Side-chain swaps in a minibinder directed at FliT

A tyrosine stood out in the modelled binding site on the flagellar protein FliT from Thalassomonas, its ring bordering a patch of aliphatic side chains. The rest of this largely helical surface mixed hydrophobic residues with aspartates and arginines, and a 74-residue minibinder lay across it. All structures and binding outcomes described here were predicted by computer, and none was measured.

Target sequence: MDKNKLVLSMRKNITLLTKAMVVAANDFQINRVAELDQKVTQLLSQLIDKPELRNALKTELDALYQSHQRLLQDCRLGRDAIRESLKYLQKNKEGLLAYQEMDEQ

Starting binder sequence: SREELAEYIFRLIFLVRNGYVRKDELVAILRGYSPEELRDMLEAVLEAEERARARSRLFRRVLGIPDDDDDDDD

The two are predicted to dock like this:
């Protein structure tokens, strides 16, 4: 396969992975996102030692990277919100227990 | 179920990202769930975060981008 055909094939694959990842994440398909993560890892492993391909595919790789950075940011937002909610509920439980102790007198 | 809770938290995160829900509203909504349900949601989010962090490191190696300064493993 000549170099131009390889680049075009990989460009299509990266674009399809980006679209599939967005669709799966927006449809909240957790297992599908994990499957696509493995395919992305395989793709990136093929490119680690091939700088000419990385340069030729930079636009598509940057787009895929940005979609993953958004996912990471989304995970951190959710993590922080859940932790804040758990702290609130713990304070409520402590207040209720203190009230119950007073009422038992 | 755990799968339903995982889907639900990611749906809420999606709404926040797109401006339909504020961050303080997300926290208020989550207060309506039991600690056990919130821990299930947290586990799902932490698993997704771990995968995303591993991919981000691999991406940065491929793209030649310096490591992220964000230190979120407290």
């Amino acid at each position: 396969m000549d170099k131009n055909k390889l680049v075009l094939s990989m460009r299509k694959n990266i674009t399809l992975l980006t679209k599939a990842m967005v669709v799966a994440a927006n449809d909240f398909q957790i297992n599908r996102v994990a499957e696509l993560d493995q395919k992305v890892t395989q793709l990136l492993s093929q490119l680690i030692d091939k700088p000419e391909l990385r340069n030729a595919l930079k636009t598509e790789l940057d787009a895929l990277y940005q979609s993953h950075q958004r996912l990471l940011q989304d995970c951190r937002l959710g993590r922080d919100a859940i932790r804040e909610s758990l702290k609130y509920l713990q304070k409520n439980k402590e207040g209720l227990l203190a009230y119950q102790e007073m009422d038992e007198q | 179920s755990r799968e339903e809770l995982a889907e639900y938290i990611f749906r809420l995160i999606f709404l926040v990202r797109n401006g339909y829900v504020r961050k303080d509203e997300l926290v208020a909504i989550l207060r309506g769930y039991s600690p056990e349900e919130l821990r299930d949601m947290l586990e799902a989010v932490l698993e997704a975060e771990e995968r995303a962090r591993a991919r981000s490191r691999l991406f940065r190696r491929v793209l030649g981008i310096p490591d992220d300064d964000d230190d979120d493993d407290d």

The binder's first helix lay against target F28, I30 and D74, and its second against the target stretch from L77 to Y88. Its long third helix ran from target L89 past R79, R76 and D37 to the patch around L44 and the tyrosine, Y65, before giving way to an acidic tail. A script chose the swaps, and each design was built on and compared with the running best, initially the starting binder.

The first design, D73E, showed unchanged predicted binding to the target. Neither aspartate nor the longer glutamate made a lasting contact from this position in the binder's tail, and the swap was not kept.

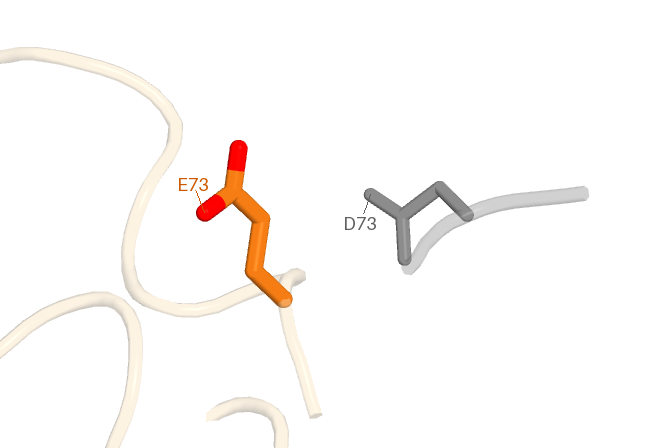
D73E, with the old binder laid onto the new pose, the old side chain gray and the new one orange; target residues, blue in close-ups, are too distant to appear. The close-ups each come from a single predicted structure, whose polar contacts are dashed; the text follows the consensus of the predictions, so the two can differ.

Once P35R was made, the modelled interaction was preserved as in the running best. At the start of the third helix, proline had touched target L89, whereas arginine hydrogen-bonded to target Q90. A nonpolar contact seemed to have been traded evenly for a polar one, and proline stayed.

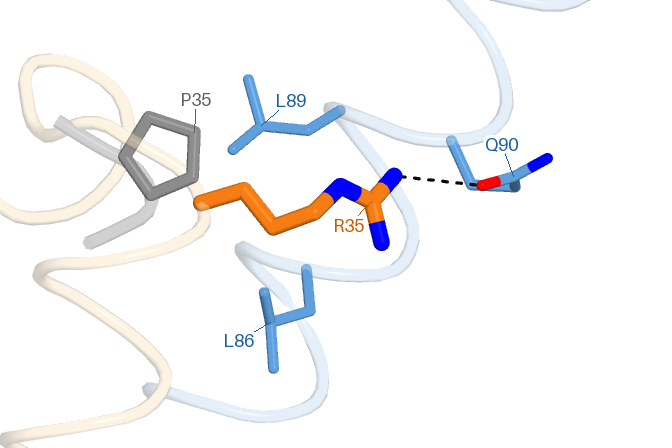
P35R beside target L86, L89 and Q90.

Applied to this binder, R31Y+D72W was predicted to be neutral. Tyrosine in the second helix kept the arginine's contact with target Y88 and added S85, while tryptophan in the tail found no steady partner. Neither was carried forward.

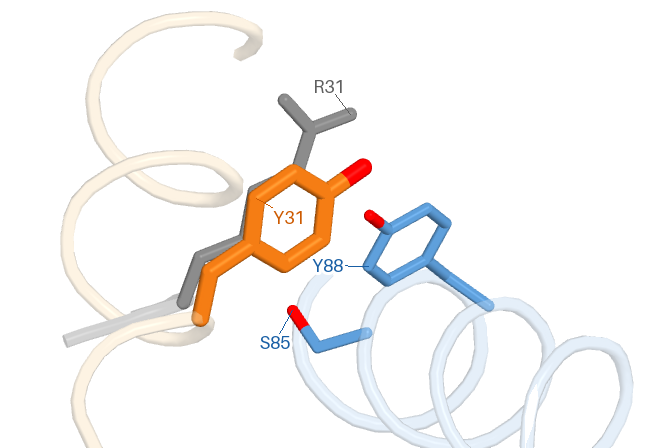
R31Y with target S85 and Y88.

The L58M+D72A variant showed essentially unchanged computed binding. In the third helix, methionine lay against target T41 and L44 as leucine had, but met S45 in place of I48, suggesting that either hydrophobic chain could serve. The tail position again had no stable contact, and the starting binder remained the running best.

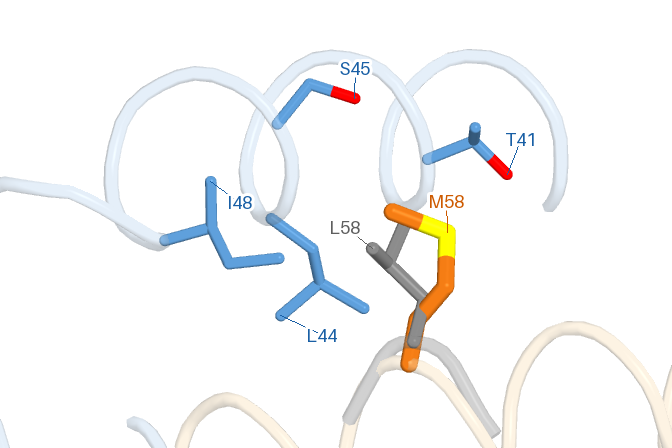
L58M among target T41, L44, S45 and I48.

With A6K in place, the predicted interaction was strengthened, and this design became the running best. Alanine in the first helix had only grazed target I30, and lysine made no persistent contact, so the position's own contacts did not explain the gain. Elsewhere, binder F14, L15 and V45 gained contacts with target A25, F28 and I82, respectively, which may have reflected a small shift in the pose.

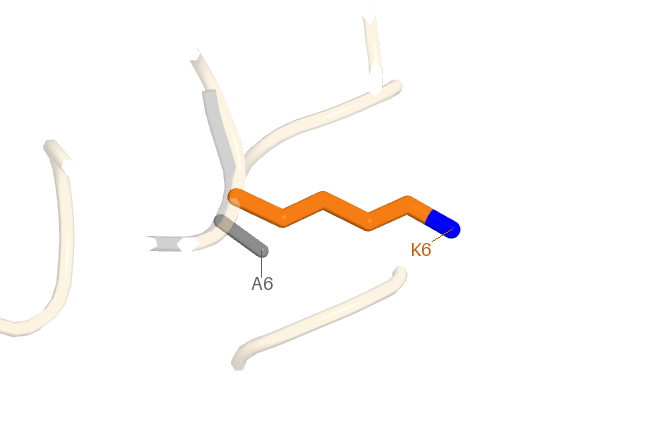
A6K, with the old binder laid onto the new pose and no target residue near enough to draw.

F10N+R17K was predicted to be detrimental to binding and was discarded. In the first helix, asparagine touched target F28 as well as I30, but offered these hydrophobic residues a small polar amide in place of a ring. Lysine kept the salt bridge to target D74, left R70 and hydrogen-bonded to N26. Poorer hydrophobic cover was a plausible cause, although the two swaps were not separated.

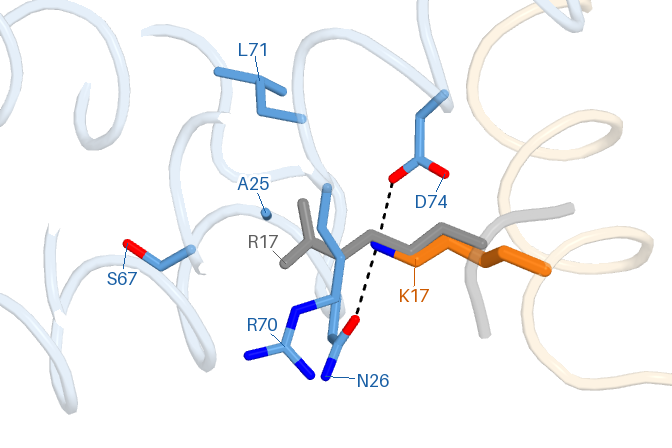
R17K with target A25, N26, S67, R70, L71 and D74.

The R53I+R55H variant showed reduced predicted binding and was not kept. In the third helix, isoleucine removed a positive charge near target R76 but only brushed L72, where arginine had rested. Histidine hydrogen-bonded to target T41 and the backbone of D37, yet lost the salt bridge to D37. Histidine is mostly uncharged at neutral pH, so the missing charge pair may have mattered, though either swap could have been responsible.

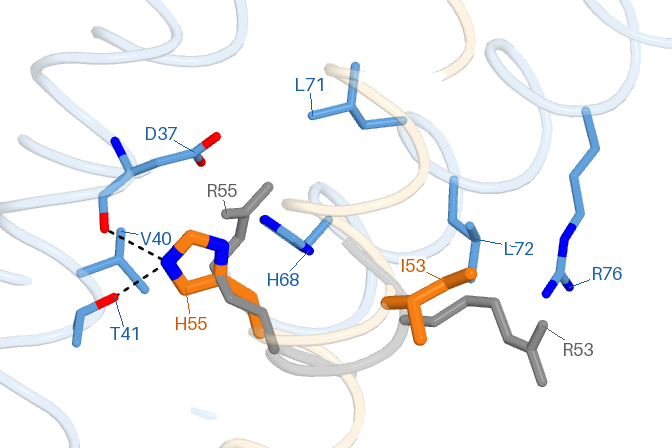
R55H and R53I with target D37, V40, T41, H68, L71, L72 and R76.

After S56T, the modelled interaction remained level with the running best. Threonine retained a hydroxyl and the serine's hydrogen bond from the third helix to target Q69, while a backbone hydrogen bond with target H68 disappeared. Serine was retained.

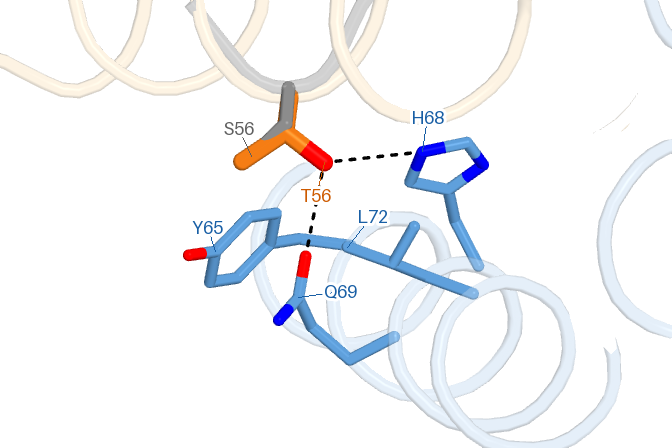
S56T near target Y65, H68, Q69 and L72.

Applied to the running best, R17Q+L38V was predicted to be strongly detrimental. Glutamine in the first helix replaced the salt bridge to target D74 with a hydrogen bond. In the third helix, leucine had spanned target I82, S85 and L86, whereas the shorter valine reached only L86, and the backbone hydrogen bond from binder V27 to target S85 also vanished. The simultaneous loss of charge pairing and packing probably accounted for the large decline, and both swaps were dropped.

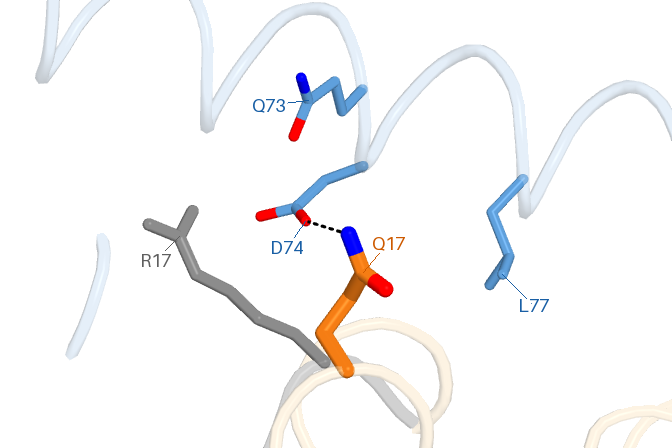
R17Q with target Q73, D74 and L77, the old binder laid onto the new pose.

The F14W+E49D variant showed greatly reduced computed binding and was rejected. Tryptophan in the first helix stayed on target F28 and exchanged A25 for N26, to which it hydrogen-bonded. In the third helix, glutamate had lain along target R76 and R79 and formed salt bridges with both, but aspartate, one methylene shorter, touched only C75. Insufficient reach at binder position 49, extra bulk at position 14, or both could have caused the loss.

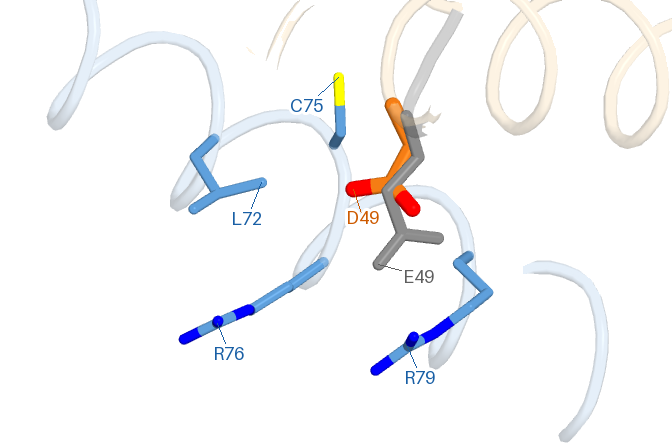
E49D with target L72, C75, R76 and R79.

Once S56V+F59L was introduced, the predicted interaction was preserved. Late in the third helix, valine replaced the serine's hydrogen bonds with packing against target H68 and Q69. Leucine kept the phenylalanine's contacts with target L44, L64, Y65 and H68, losing V40. Neither the hydroxyl nor the ring appeared essential, but the running best did not change.

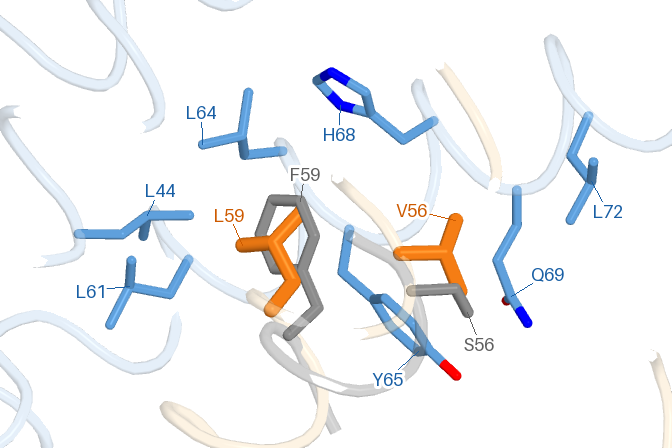
F59L and S56V with target L44, L61, L64, Y65, H68, Q69 and L72.

R55K+F59L was predicted to be beneficial, and both swaps joined A6K in the running best. Lysine preserved the arginine's salt bridge to target D37 and its contact with H68, while adding V40 and a hydrogen bond to T41. Leucine sat against target L44, L64 and Y65, giving up V40 and H68. Because F59L had also appeared in a neutral pair, the slender, charged lysine seemed the likelier contributor, but neither swap was tested alone.

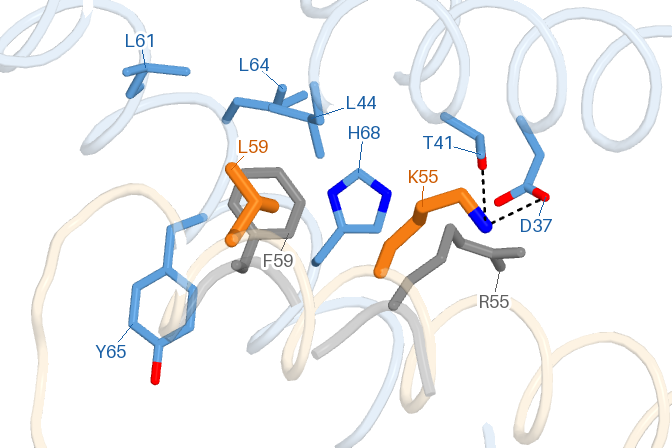
F59L and R55K with target D37, T41, L44, L61, L64, Y65 and H68.

The R57K variant showed no real change in predicted binding. This third-helix position kept its charge and did not steadily engage the target with either side chain, and the swap was set aside.

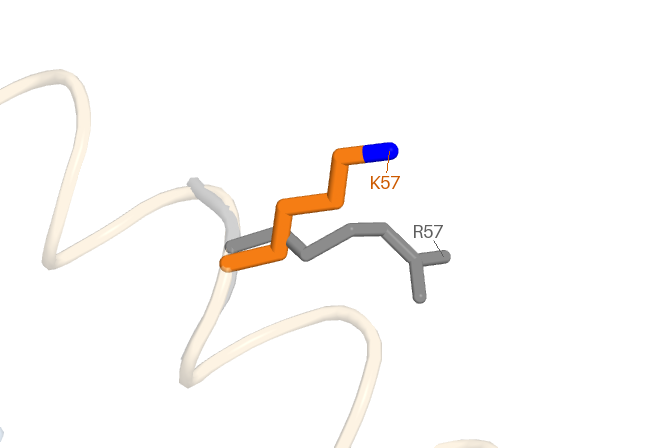
R57K, with no target residue close enough to be shown.

When A48F was made, the modelled interaction was undermined. Alanine in the third helix had scarcely reached target C75, whereas phenylalanine pressed against I30, V33, L71 and C75. However, binder R51 lost its contacts with target A34 and D37, and binder E49 its packing against target R76. The ring may have wedged its neighbours away from the surface, and alanine was kept.

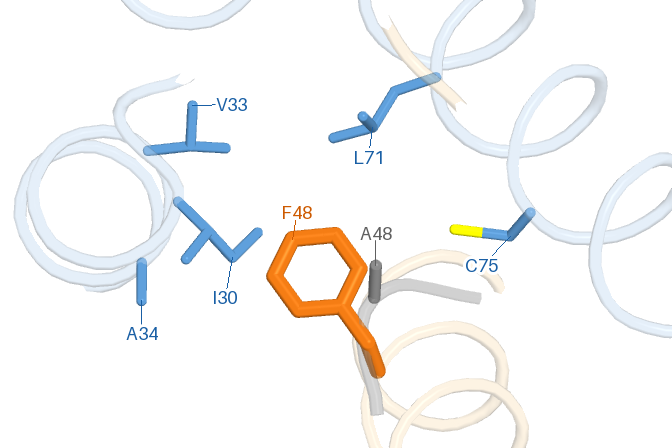
A48F among target I30, V33, A34, L71 and C75.

R60Q was predicted to be neutral for binding and was not adopted. Near the end of the third helix, glutamine leaned on target Y65 as arginine had and added a hydrogen bond to it. That contact apparently did not depend on a positive charge.

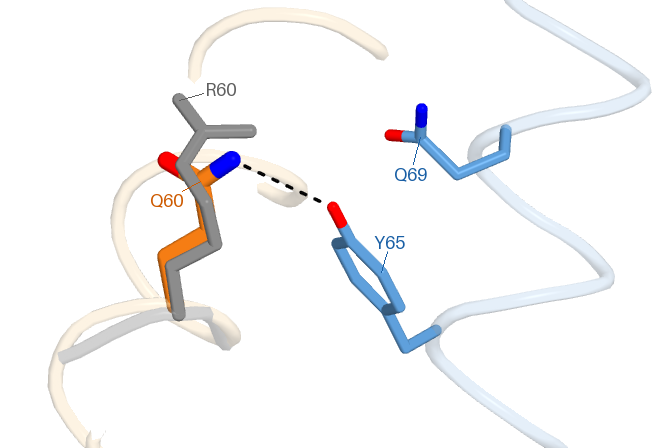
R60Q beside target Y65 and Q69.

The R39L variant showed about the same computed binding as the running best. Arginine early in the third helix had rested on target L86, which the shorter leucine only skimmed. This contact seemed to contribute little, and arginine stayed.

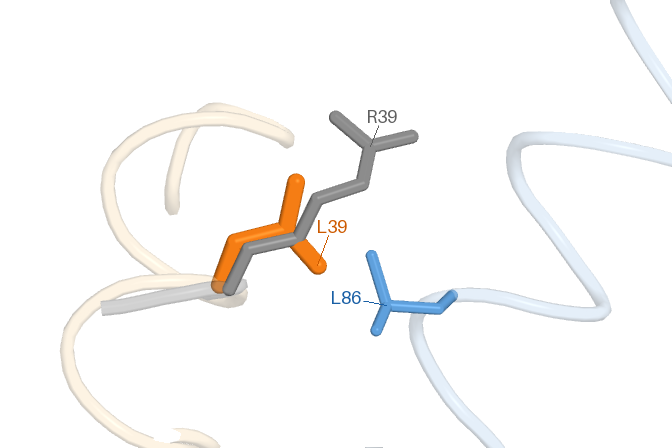
R39L next to target L86.

Once V62L was made, the predicted interaction was strengthened, and the swap entered the running best. At the end of the third helix, leucine kept the valine's contacts with target L44, L47 and R54 and gained I48, while losing L61 and a backbone hydrogen bond to R54. Binder L59 now touched target L61, and binder K6 reached target I30. The extra carbon probably let the binder fill the aliphatic patch more completely.

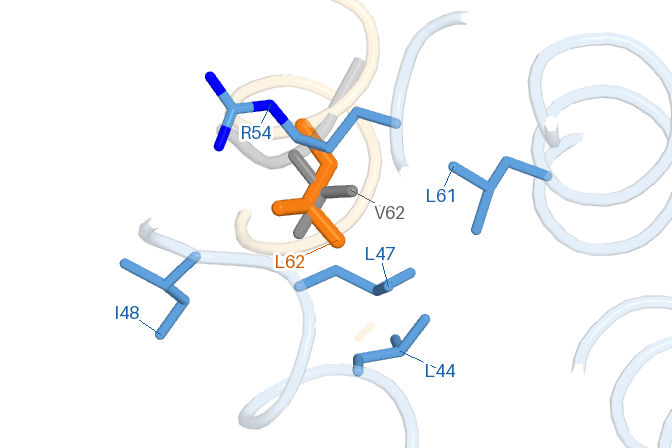
V62L with target L44, L47, I48, R54 and L61.

Applied to this new running best, L46I+R51Q was predicted to be detrimental and was discarded. Both third-helix positions loosened their hold: isoleucine left target R79 and only grazed R83, while glutamine kept a marginal contact with target D37 where arginine had covered A34 and D37. Binder E49 also stopped packing against target R79. Reduced packing was a likely cause, but it could not be assigned to one swap.

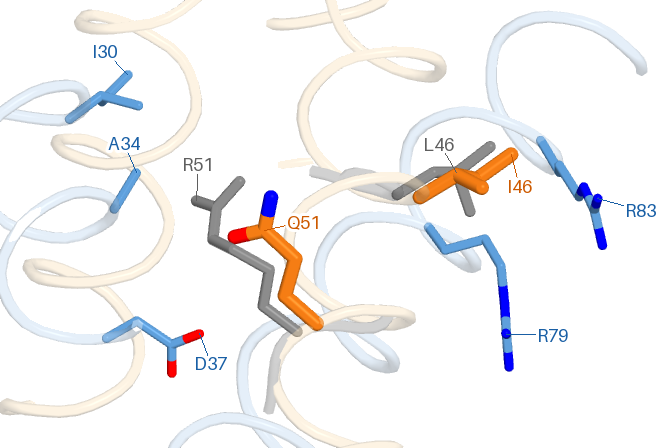
R51Q and L46I with target I30, A34, D37, R79 and R83.

The E49M variant showed unchanged predicted binding and was not carried forward. Methionine gave up the glutamate's salt bridges to target R76 and R79 but lay along both arginines and C75. Considered with the earlier design containing aspartate, this suggested that reach mattered more than charge here, since arginine offers a nonpolar stem as well as a charged tip.

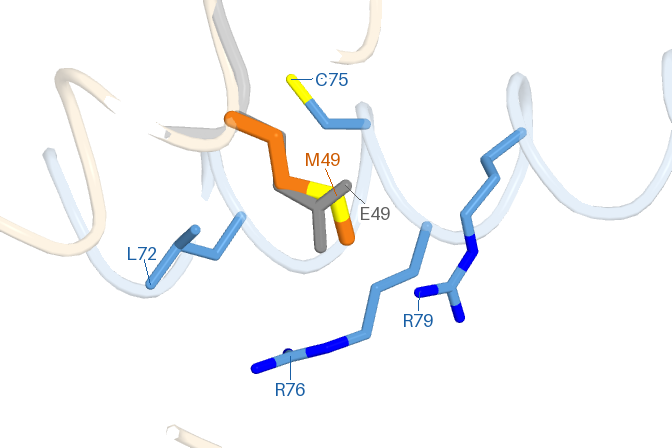
E49M with target L72, C75, R76 and R79.

The best design overall was A6K+R55K+F59L+V62L. Its predicted binding was far better than that of the starting binder, and its interface was modelled with confidence.

Final binder sequence: SREELKEYIFRLIFLVRNGYVRKDELVAILRGYSPEELRDMLEAVLEAEERARAKSRLLRRLLGIPDDDDDDDD

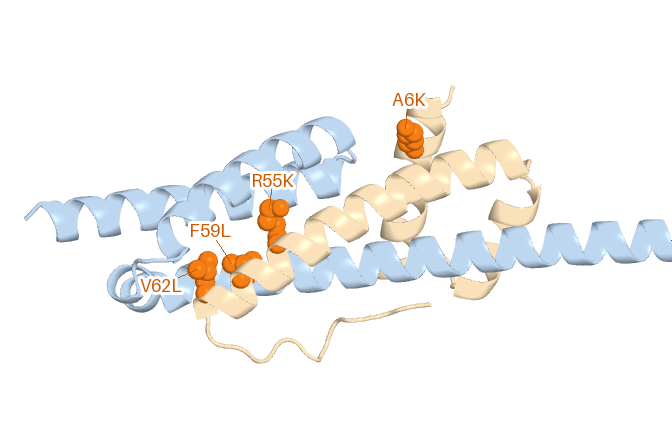
The final complex, with the target pale blue, the binder pale orange and the side chains that differ from the start as orange spheres.

Taken together, the predictions favored hydrophobic side chains at binder positions 58, 59, 62 and 63, covering the target patch around L44, L61 and Y65, with the clearest evidence for leucine at 62. They also favored positive residues facing the target's aspartates, namely binder K55 at D37 and binder R17 at D74, although that evidence came from paired swaps. With the same caveat, they favored retaining binder F10 and F14 against target I30 and F28, binder L38 and L46 along the target helix bearing R79 to L86, and binder R51 beside target A34 and D37. Lysine was preferred to alanine at binder position 6 for reasons that remained unclear.

Binder position 49 appeared to need a side chain long enough to reach target R76 and R79, whether charged or not, while the swaps tried in the tail offered no predicted gain. The changes to avoid, on these predictions, were a bulky ring at binder position 48 and combinations that shortened well-packed side chains or gave up the salt bridges to target D37 and D74.